# Editing an antibody Fv against a Deinococcus DUF309 domain-containing protein

Target sequence (possibly a single domain of the protein): MQERLKKGILLFNARQYWEAHEAWEELWMQATGDDRKALSVLILFAAAMHKRWVHGSLTHRNFHKAQRHLNEIPCLFEGINLCSLKETVWQALSDPEVTPEIPLD

Starting Fv: VH: EVQLQQSGAELVKPGASVKLSCTASGFTFTQYLMHWVKQRPEQGLEWIGRISPASGETKYDPKFQGKATITADTSSNAAYLQLSSLTSEDTAVYFCARLDYDSSYWGQGTLVTVSS VL: DIVLTQSPASLAVSLGQRATISCRASESVSKGGIDYLHWYQQKPGQPPKLLIYRASNLASGIPTRFSGSGSRTDFTLTINPVEADDVATYYCQQLLISPKAFGGGTKLEIK

Folding the sequences together gives this model.
């Protein structure tokens, strides 16, 4: 697993969504094809969580944009099931007790 | 359309157990939390607990720990509420519900009557 | 655990007048600037029906004579004007943290 990808996962699981977003953007800038779309999904999930819980955003725009990218790629990216993550992020946008977690190993 | 269809009324004896079902349709079952709510005759609403069908994680009101067990079966799109060691205080209507960010969907309720 | 205290327990209001129902939380039900408090209407023999979500947002299909206000710990449901169809029991519920408790309910009657 790429070092910056793992760093973003650790930050995301620690609820540091802005920092996770930044870590993955650095990787995204060099990515192409399906890898770029997969990183966009992760970035947009982090952005959705950050906007909801830090800025009180009431919209789901970033989540729906992530979902559109995800519809164009496989669920599995570098050992991460993006389709399962989508389900828990959606639950977390509705219920503050739900904290999405990206499993490591 | 979103629907939650609950199992039929139960008449049971004290000390027995009962398992109630709630079958979901019209939405992706694993994407939403399923809640259970108790209402005794002419009484208020009591939140029992909820389950994430995706992870199997449950949360309960401490008053119902040891009394209630919530499970889910993703192959049948059903959530279950099992009530153990029944007493007259368990006589109530039991609702399942999907409680969302901006909407709610409720089953029709299942009456459980505990009678000697 | 967050306790929700509704007042009054029952309320009699003339047709066309304003009804005001209070829900007070023992702790804040806000996170990230969002109040996780919902209002429901329940008529005998029916499941609850969502009226107001997240303190002040009107649920789909609910008439504009229902409104919600307040934040953090103090919340109000307002029905104005009251109509005959509004005879029911009203509940608040917090959805911030388990147990996702309901208030004790408020019975609304006409007269």
């Amino acid at each position: 697993m790429q070092e910056r990808l793992k760093k973003g996962i650790l930050l995301f699981n620690a609820r540091q969504y802005w920092e996770a977003h930044e870590a993955w953007e650095e990787l995204w800038m060099q990515a192409t094809g399906d890898d770029r779309k997969a990183l966009s999904v992760l970035i947009l999930f982090a952005a959705a969580m950050h906007k909801r819980w830090v800025h009180g955003s009431l919209t789901h725009r970033n989540f729906h944009k992530a979902q559109r990218h995800l519809n164009e790629i496989p669920c599995l990216f570098e050992g991460i099931n993006l389709c399962s993550l989508k389900e828990t992020v959606w639950q977390a946008l509705s219920d503050p007790e739900v904290t999405p977690e990206i499993p490591l190993d | 359309e979103v629907q939650l269809q609950q199992s039929g009324a139960e008449l049971v004896k004290p000390g027995a157990s009962v398992k109630l079902s709630c079958t979901a349709s019209g939405f992706t079952f694993t994407q939403y939390l399923m809640h259970w709510v108790k209402q005794r005759p002419e009484q208020g609403l009591e939140w029992i607990g909820r389950i994430s069908p995706a992870s199997g994680e449950t949360k309960y009101d401490p008053k119902f720990q040891g009394k209630a067990t919530i499970t889910a079966d993703t192959s049948s799109n059903a959530a279950y509420l099992q009530l153990s060691s029944l007493t007259s205080e368990d006589t109530a209507v039991y609702f399942c519900a999907r409680l969302d960010y901006d909407s709610s969907y409720w089953g029709q309720g299942t009456l459980v009557t505990v009678s000697s | 655990d967050i306790v929700l205290t509704q007042s009054p327990a029952s309320l009699a209001v003339s047709l066309g007048q304003r009804a005001t129902i209070s829900c007070r939380a023992s702790e804040s039900v806000s996170k990230g600037g969002i109040d996780y408090l919902h209002w429901y209407q329940q008529k005998p023999g029916q499941p609850p029906k969502l009226l107001i979500y997240r303190a002040s947002n009107l649920a789909s299909g609910i008439p504009t004579r229902f409104s919600g206000s307040g934040s953090r710990t103090d919340f109000t449901l307002t029905i104005n004007p009251v109509e005959a169809d509004d005879v029911a029991t009203y509940y608040c519920q917090q959805l911030l943290i388990s147990p996702k408790a309901f208030g004790g309910g408020t019975k609304l009657e006409i007269k």

The site consisted of helical target residues, including R52, W53, E87, W90, Q91 and S94, and loop residues, including L58, H60 and D95 to E97. VH mainly covered the stretch from E87 to D95, while VL met W53, L58 and the loop around P96.

All structures and binding effects here were inferred by computation, not observed in an experiment. Binder residues carry a VH or VL label and are numbered sequentially along each chain; unlabelled residues belong to the target. Each variant was built on the current lead and compared with it.

## VL I97->K

In CDR-L3, VL I97 lay against target E97. With lysine there, the variant ranked about the same, so the starting design remained the lead. The lysine kept the contact but formed no salt bridge, which may be why the complementary charge brought nothing.

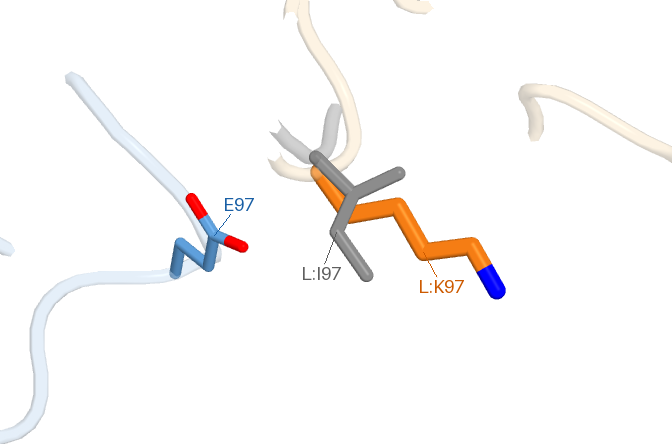
VL I97->K beside target E97, with the old side chain in gray, the new one in orange and the target in blue. These views use one predicted model apiece and draw its polar contacts as dashes; some don't hold up in repeat predictions, and the text doesn't count them.

## VL K31->Y, G32->A, I34->V and L96->Y

In CDR-L1, VL K31 rested on P96 and hydrogen-bonded to its backbone, VL G32 grazed G56, and VL I34 contacted L58. VL L96, in CDR-L3, also leaned on P96.

The ranking hardly moved, and the edits were dropped. VL Y31 and VL A32 both reached W53, VL A32 (through its backbone) and VL Y36 hydrogen-bonded to R52, and the contacts with L58 and P96 survived. These gains may have offset the lost lysine hydrogen bond.

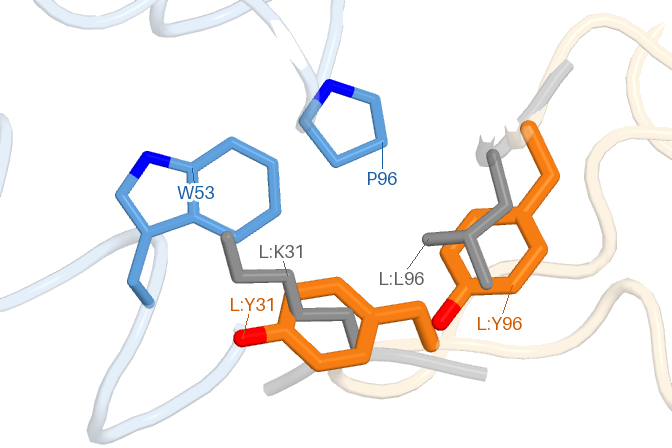
VL K31->Y and L96->Y with target W53 and P96.

## VL L96->I

This edit swapped the leucine on P96 for its isomer. It ranked level with the lead and was not kept. Isoleucine still covered the proline, as suits a similar nonpolar side chain. Elsewhere, VH Y101 traded its L58 contact for a hydrogen bond to H60, VL R54 reached L58, and VL I97 left E97.

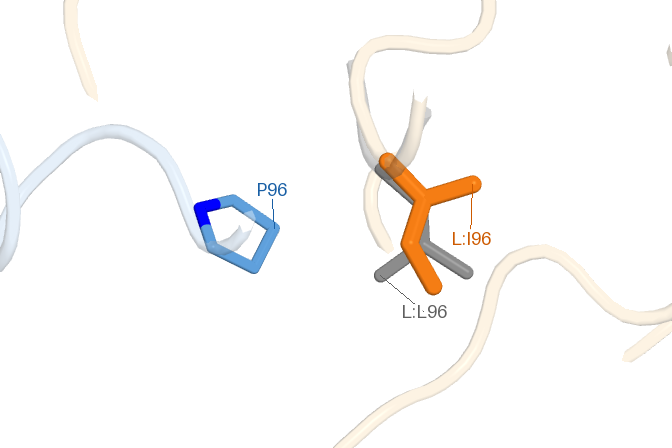
VL L96->I next to target P96.

## VH Y32->F and VL K31->H

VH Y32, in CDR-H1, both packed against W90 and hydrogen-bonded to it, while VL K31 held P96. The pair ranked worse and was discarded.

Phenylalanine, lacking the hydroxyl, only brushed W90 and Q91. The histidine moved from P96 to W53, and VL Y36 gained a bond to R52. An earlier variant had lost the lysine's hydrogen bond without penalty, so I suspect the tyrosine edit, though neither was tested alone.

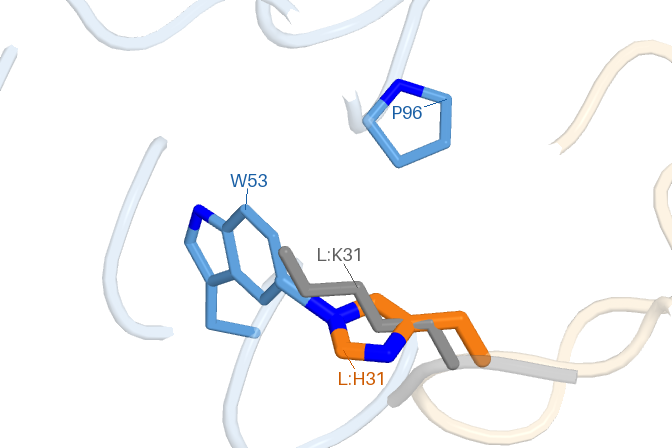
VL K31->H with target W53 and P96.

## VL I34->E

VL I34 made a nonpolar contact with L58. Glutamate in its place ranked worse, leaving the lead unchanged. It made only glancing contact with R52 and L58, and VH Y101 also lost L58, although VL Y36 bonded to R52. The likely cost was replacing hydrophobic packing with a charge that found no salt bridge.

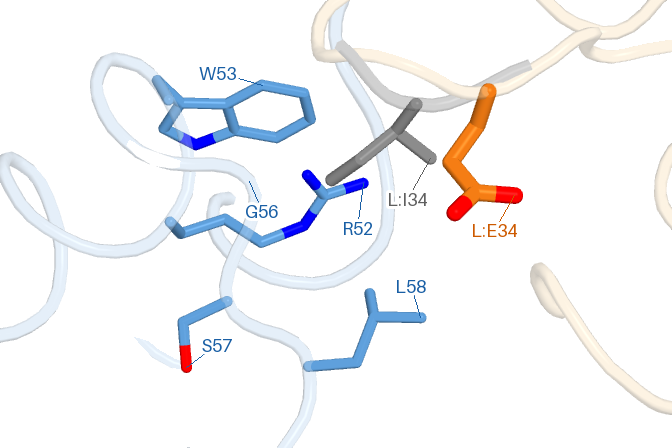
VL I34->E among target R52, W53, G56, S57 and L58.

## VH Y101->D with VL G32->P, I34->R and Y36->N

VH Y101, in CDR-H3, lay across R52, L58, H60 and S94. In CDR-L1, VL G32 was just within reach of G56, VL I34 sat on L58, and VL Y36 spanned W53 and P96.

This variant ranked far worse and was rejected. No reliable complex was predicted, so there were no new contacts to inspect. Removing two aromatic rings, adding charges near L58 or stiffening the loop with proline could each have contributed.

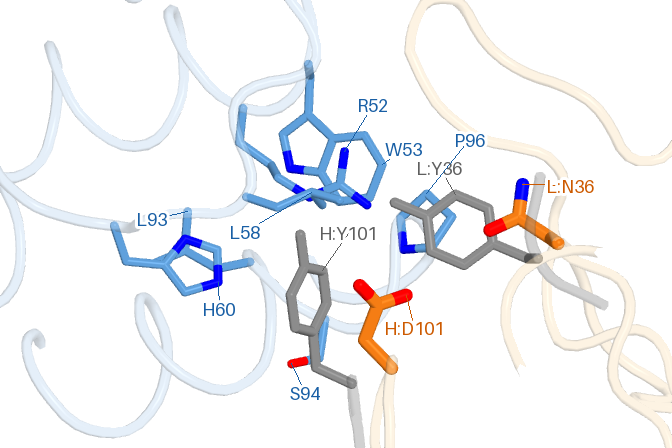
VH Y101->D and VL Y36->N near target R52, W53, L58, H60, S94 and P96.

## VH L33->Y and Y101->E

VH L33, in CDR-H1, fitted against Q91 and D95, and VH Y101 covered the patch from L58 to S94. Changing both ranked far worse, with no trustworthy binding geometry, and the lead stood. Tyrosine may have been too bulky for the leucine's space, or glutamate poorly suited to a partly nonpolar patch near acidic D95.

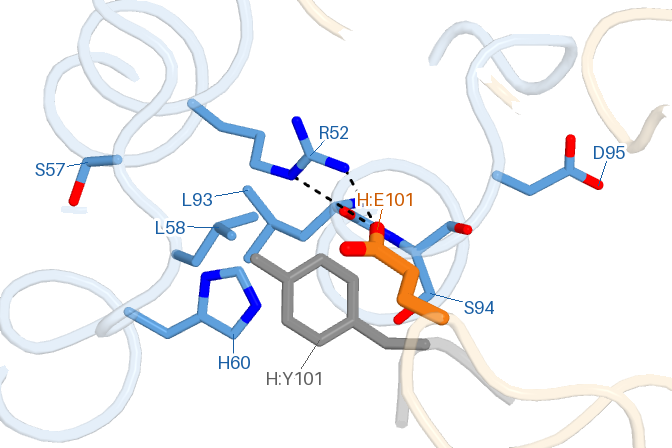
VH Y101->E with target R52, L58, H60, S94 and D95.

## VH Y32->F, L33->N and Y101->R with VL Y36->E

These edits replaced the contacts of VH Y32 with W90, VH L33 with Q91 and D95, VH Y101 with the patch around L58, and VL Y36 with W53 and P96.

The result ranked far worse and was set aside; its position on the target was uncertain. Three packing residues had become polar or charged at once, so no single cause stood out. Both signs of charge at VH position 101 had now appeared in heavy losses, always alongside other edits.

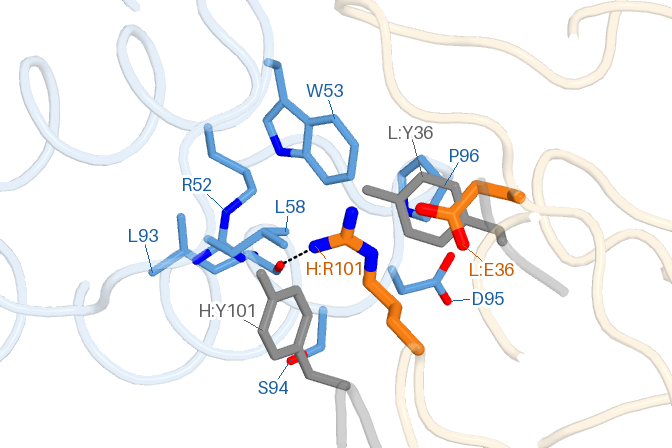
VH Y101->R and VL Y36->E near target R52, W53, L58, S94 and P96.

## VL G32->A and L96->A

VL G32 had only a marginal contact with G56, and VL L96 rested on P96. The double alanine variant ranked better and became the current lead.

VL A32 settled against W53 and VL I34 picked up G56, while VL A96 was left skimming P96 and E97. A methyl group against tryptophan was a plausible gain. However, the same alanine had appeared in an earlier neutral variant, and neither edit was isolated here.

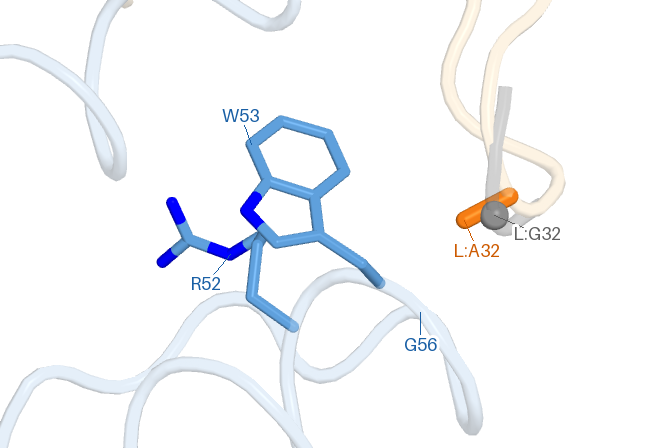
VL G32->A with target R52, W53 and G56.

## VH R50->Q with VL I34->H, A96->N and S98->Y

VH R50, in CDR-H2, grazed V98, and VL A96 lightly touched P96 and E97. VL I34 covered G56 and L58, while VL S98 made both backbone and side-chain hydrogen bonds to E97.

Together the edits ranked far worse, and none was retained. The complex could not be modelled with confidence. Tyrosine probably could not reproduce the serine's close bonding, and histidine put a more polar group on L58, but these remained guesses.

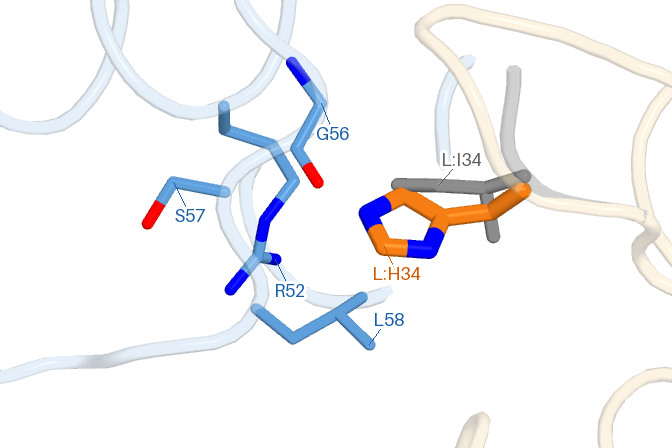
VL I34->H near target R52, G56, S57 and L58, with the variant overlaid on the earlier design's pose.

## VH Q31->M

VH Q31, in CDR-H1, lay against E87 and W90 without hydrogen-bonding to either. Methionine ranked far better and took over as the lead.

It contacted the same two residues. VH T30 added packing on E87 and VL Y36 bonded to R52, while VL I34 lost G56 and VL Y36 lost W53. The gain probably came from chemistry: a flexible nonpolar side chain suits the tryptophan ring and the aliphatic part of glutamate better than an amide with no partner.

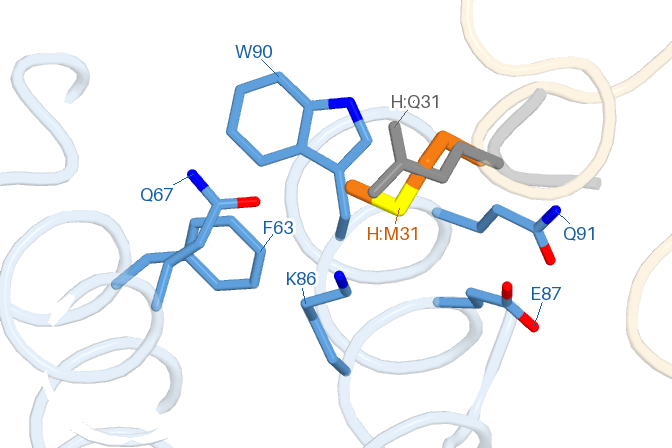
VH Q31->M among target F63, Q67, K86, E87, W90 and Q91.

## VH K59->Y and VL L95->Y

Both residues were only marginally in contact, VH K59 (CDR-H2) with E97 and VL L95 (CDR-L3) with P96. The two tyrosines ranked far worse and were not carried forward.

VH Y59 found no stable partner, and VL Y95 merely brushed S94, D95 and P96. Elsewhere, the previous variant's packing shifts reversed. These small changes did not explain so large a drop; losing a positive charge near E97 or crowding the CDR loops were possibilities.

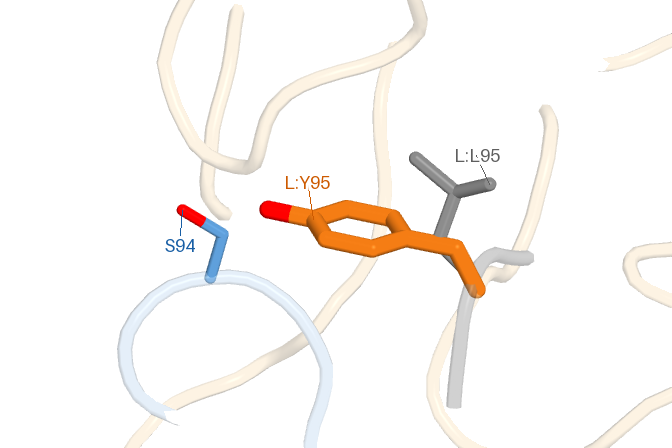
VL L95->Y beside target S94.

## VH A54->L

VH A54, in CDR-H2, sat at the fringe of E87, T88 and Q91. Leucine made no real difference to the ranking, so alanine stayed. The larger side chain packed against E87 and T88, and VH K59 reached E97, but VH T30 lost its packing on E87. Extra bulk at this polar edge apparently just redistributed contacts.

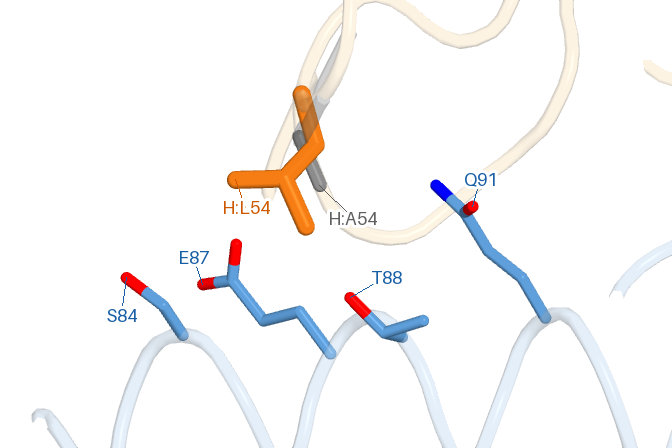
VH A54->L with target S84, E87, T88 and Q91.

## VH T30->S and VL K31->L

VH T30, in CDR-H1, packed on and hydrogen-bonded to E87, with a backbone bond to Q91. In this lead, VL K31 simply rested on P96.

Ranking worse, the variant was dropped. Serine kept both hydrogen bonds but lost the packing. Leucine still touched P96, while VL Y36 lost its bond to R52. The missing methyl or the missing positive charge could have been responsible.

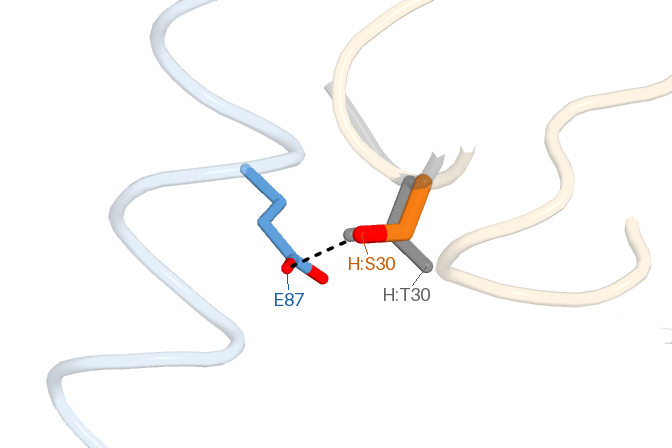
VH T30->S next to target E87.

## VL I34->V and Y36->L

VL I34 contacted L58, and VL Y36 lay on P96 while hydrogen-bonding to R52. The smaller pair ranked on a par with the lead, which was kept. Valine still met L58 and leucine still met P96, but the bond to R52 was gone. Nonpolar coverage seemed to matter more here than that bond.

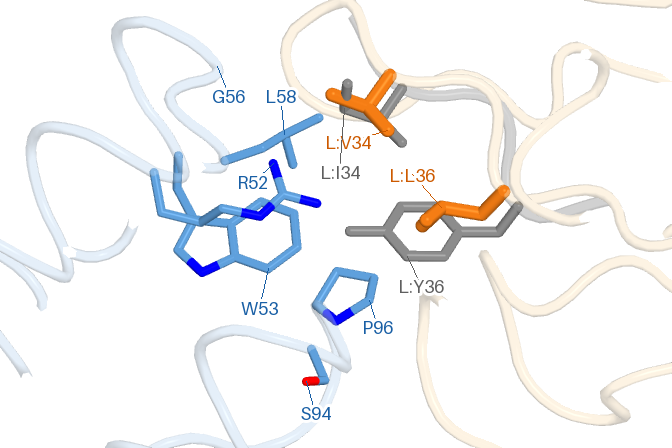
VL Y36->L and I34->V with target R52, W53, G56, L58, S94 and P96.

## VH D100->T and Y101->S with VL A96->L and I97->K

In CDR-H3, VH D100 had no lasting target contact, while VH Y101 hydrogen-bonded to H60 and lay against S94. VL A96 skimmed P96 and E97, and VL I97 contacted E97.

This combination ranked better, and all four edits entered the lead. VH T100 packed against S94, and VH S101 formed a backbone-to-backbone hydrogen bond with it. The restored VL L96 covered P96, whereas VL K97 hardly reached E97. VH Y32 regained its bond to W90, VL K31 shifted to packing on W53 and bonding to the P96 backbone, and VL Y36 let go of R52.

Small, neutral residues may have let CDR-H3 approach S94 more closely, though no edit could be credited alone. The tyrosine at VH position 101 was evidently replaceable.

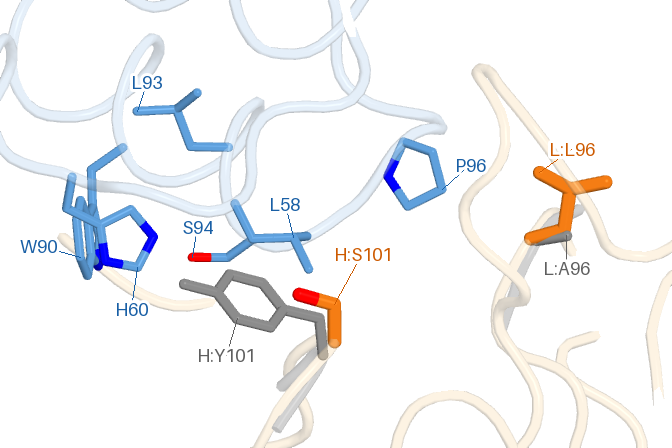
VH Y101->S and VL A96->L near target L58, H60, W90, L93, S94 and P96.

## VH K59->N and VL K100->N

VH K59 lay against E97, and VL K100, in CDR-L3, formed salt bridges with D95 and E97. With two asparagines the design ranked far worse, so both lysines stayed.

Neither asparagine held a target contact, and VH Y32 lost its bond to W90. VH R50 took up salt bridges to both acids and VL K97 moved onto E97, without rescuing the variant. This acidic loop probably needed the positive charge of one or both lysines.

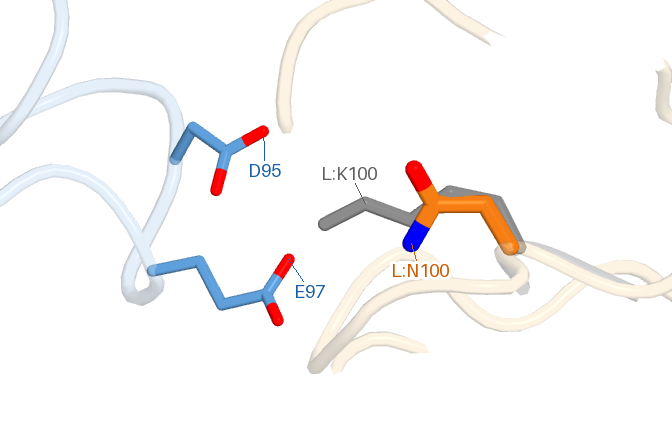
VL K100->N with target D95 and E97.

## The resulting design and what the target wants

The best design overall came from the VH D100->T, Y101->S and VL A96->L, I97->K variant: VH: EVQLQQSGAELVKPGASVKLSCTASGFTFTMYLMHWVKQRPEQGLEWIGRISPASGETKYDPKFQGKATITADTSSNAAYLQLSSLTSEDTAVYFCARLTSDSSYWGQGTLVTVSS VL: DIVLTQSPASLAVSLGQRATISCRASESVSKAGIDYLHWYQQKPGQPPKLLIYRASNLASGIPTRFSGSGSRTDFTLTINPVEADDVATYYCQQLLKSPKAFGGGTKLEIK

It ranked far better than the start and had a confidently predicted interface. Its net edits were VH Q31->M, D100->T and Y101->S, plus VL G32->A and I97->K.

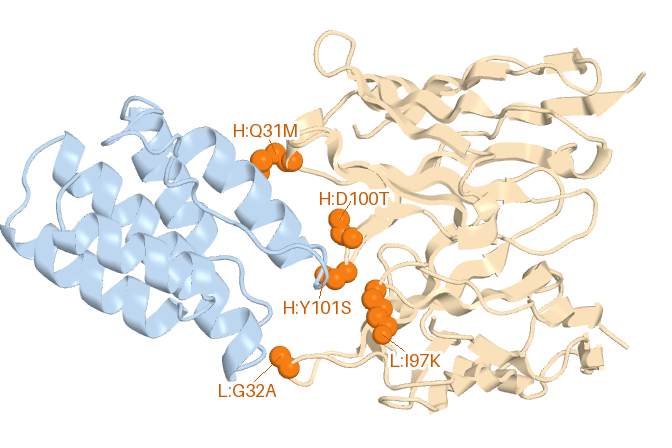
The whole final complex, with the target in pale blue, the binder in pale orange and side chains that differ from the start as orange spheres.

The predictions most clearly favored methionine at VH position 31, which in the final model contacted F63, K86, E87 and W90. Around it, they favored keeping VH Y32 on W90, VH T30 bonded to E87 and Q91, and VH L33 and VH S52 at Q91. The best CDR-H3 placed small, neutral residues against S94.

Across W53, L58 and P96, the models favored nonpolar coverage from VL positions 32, 34, 36 and 96, with some freedom in size. At D95 and E97, they favored positive charge and hydrogen bonding from VL K100, VH K59 and VL S98, although an extra lysine at VL position 97 did nothing alone.

The predictions argued against glutamate at VL position 34. On the weaker evidence of combined edits, they also disfavored charge at VH position 101, polar replacements for VL Y36, tyrosine at VH position 33 or VL positions 95 and 98, and removing the lysines that faced the acidic loop.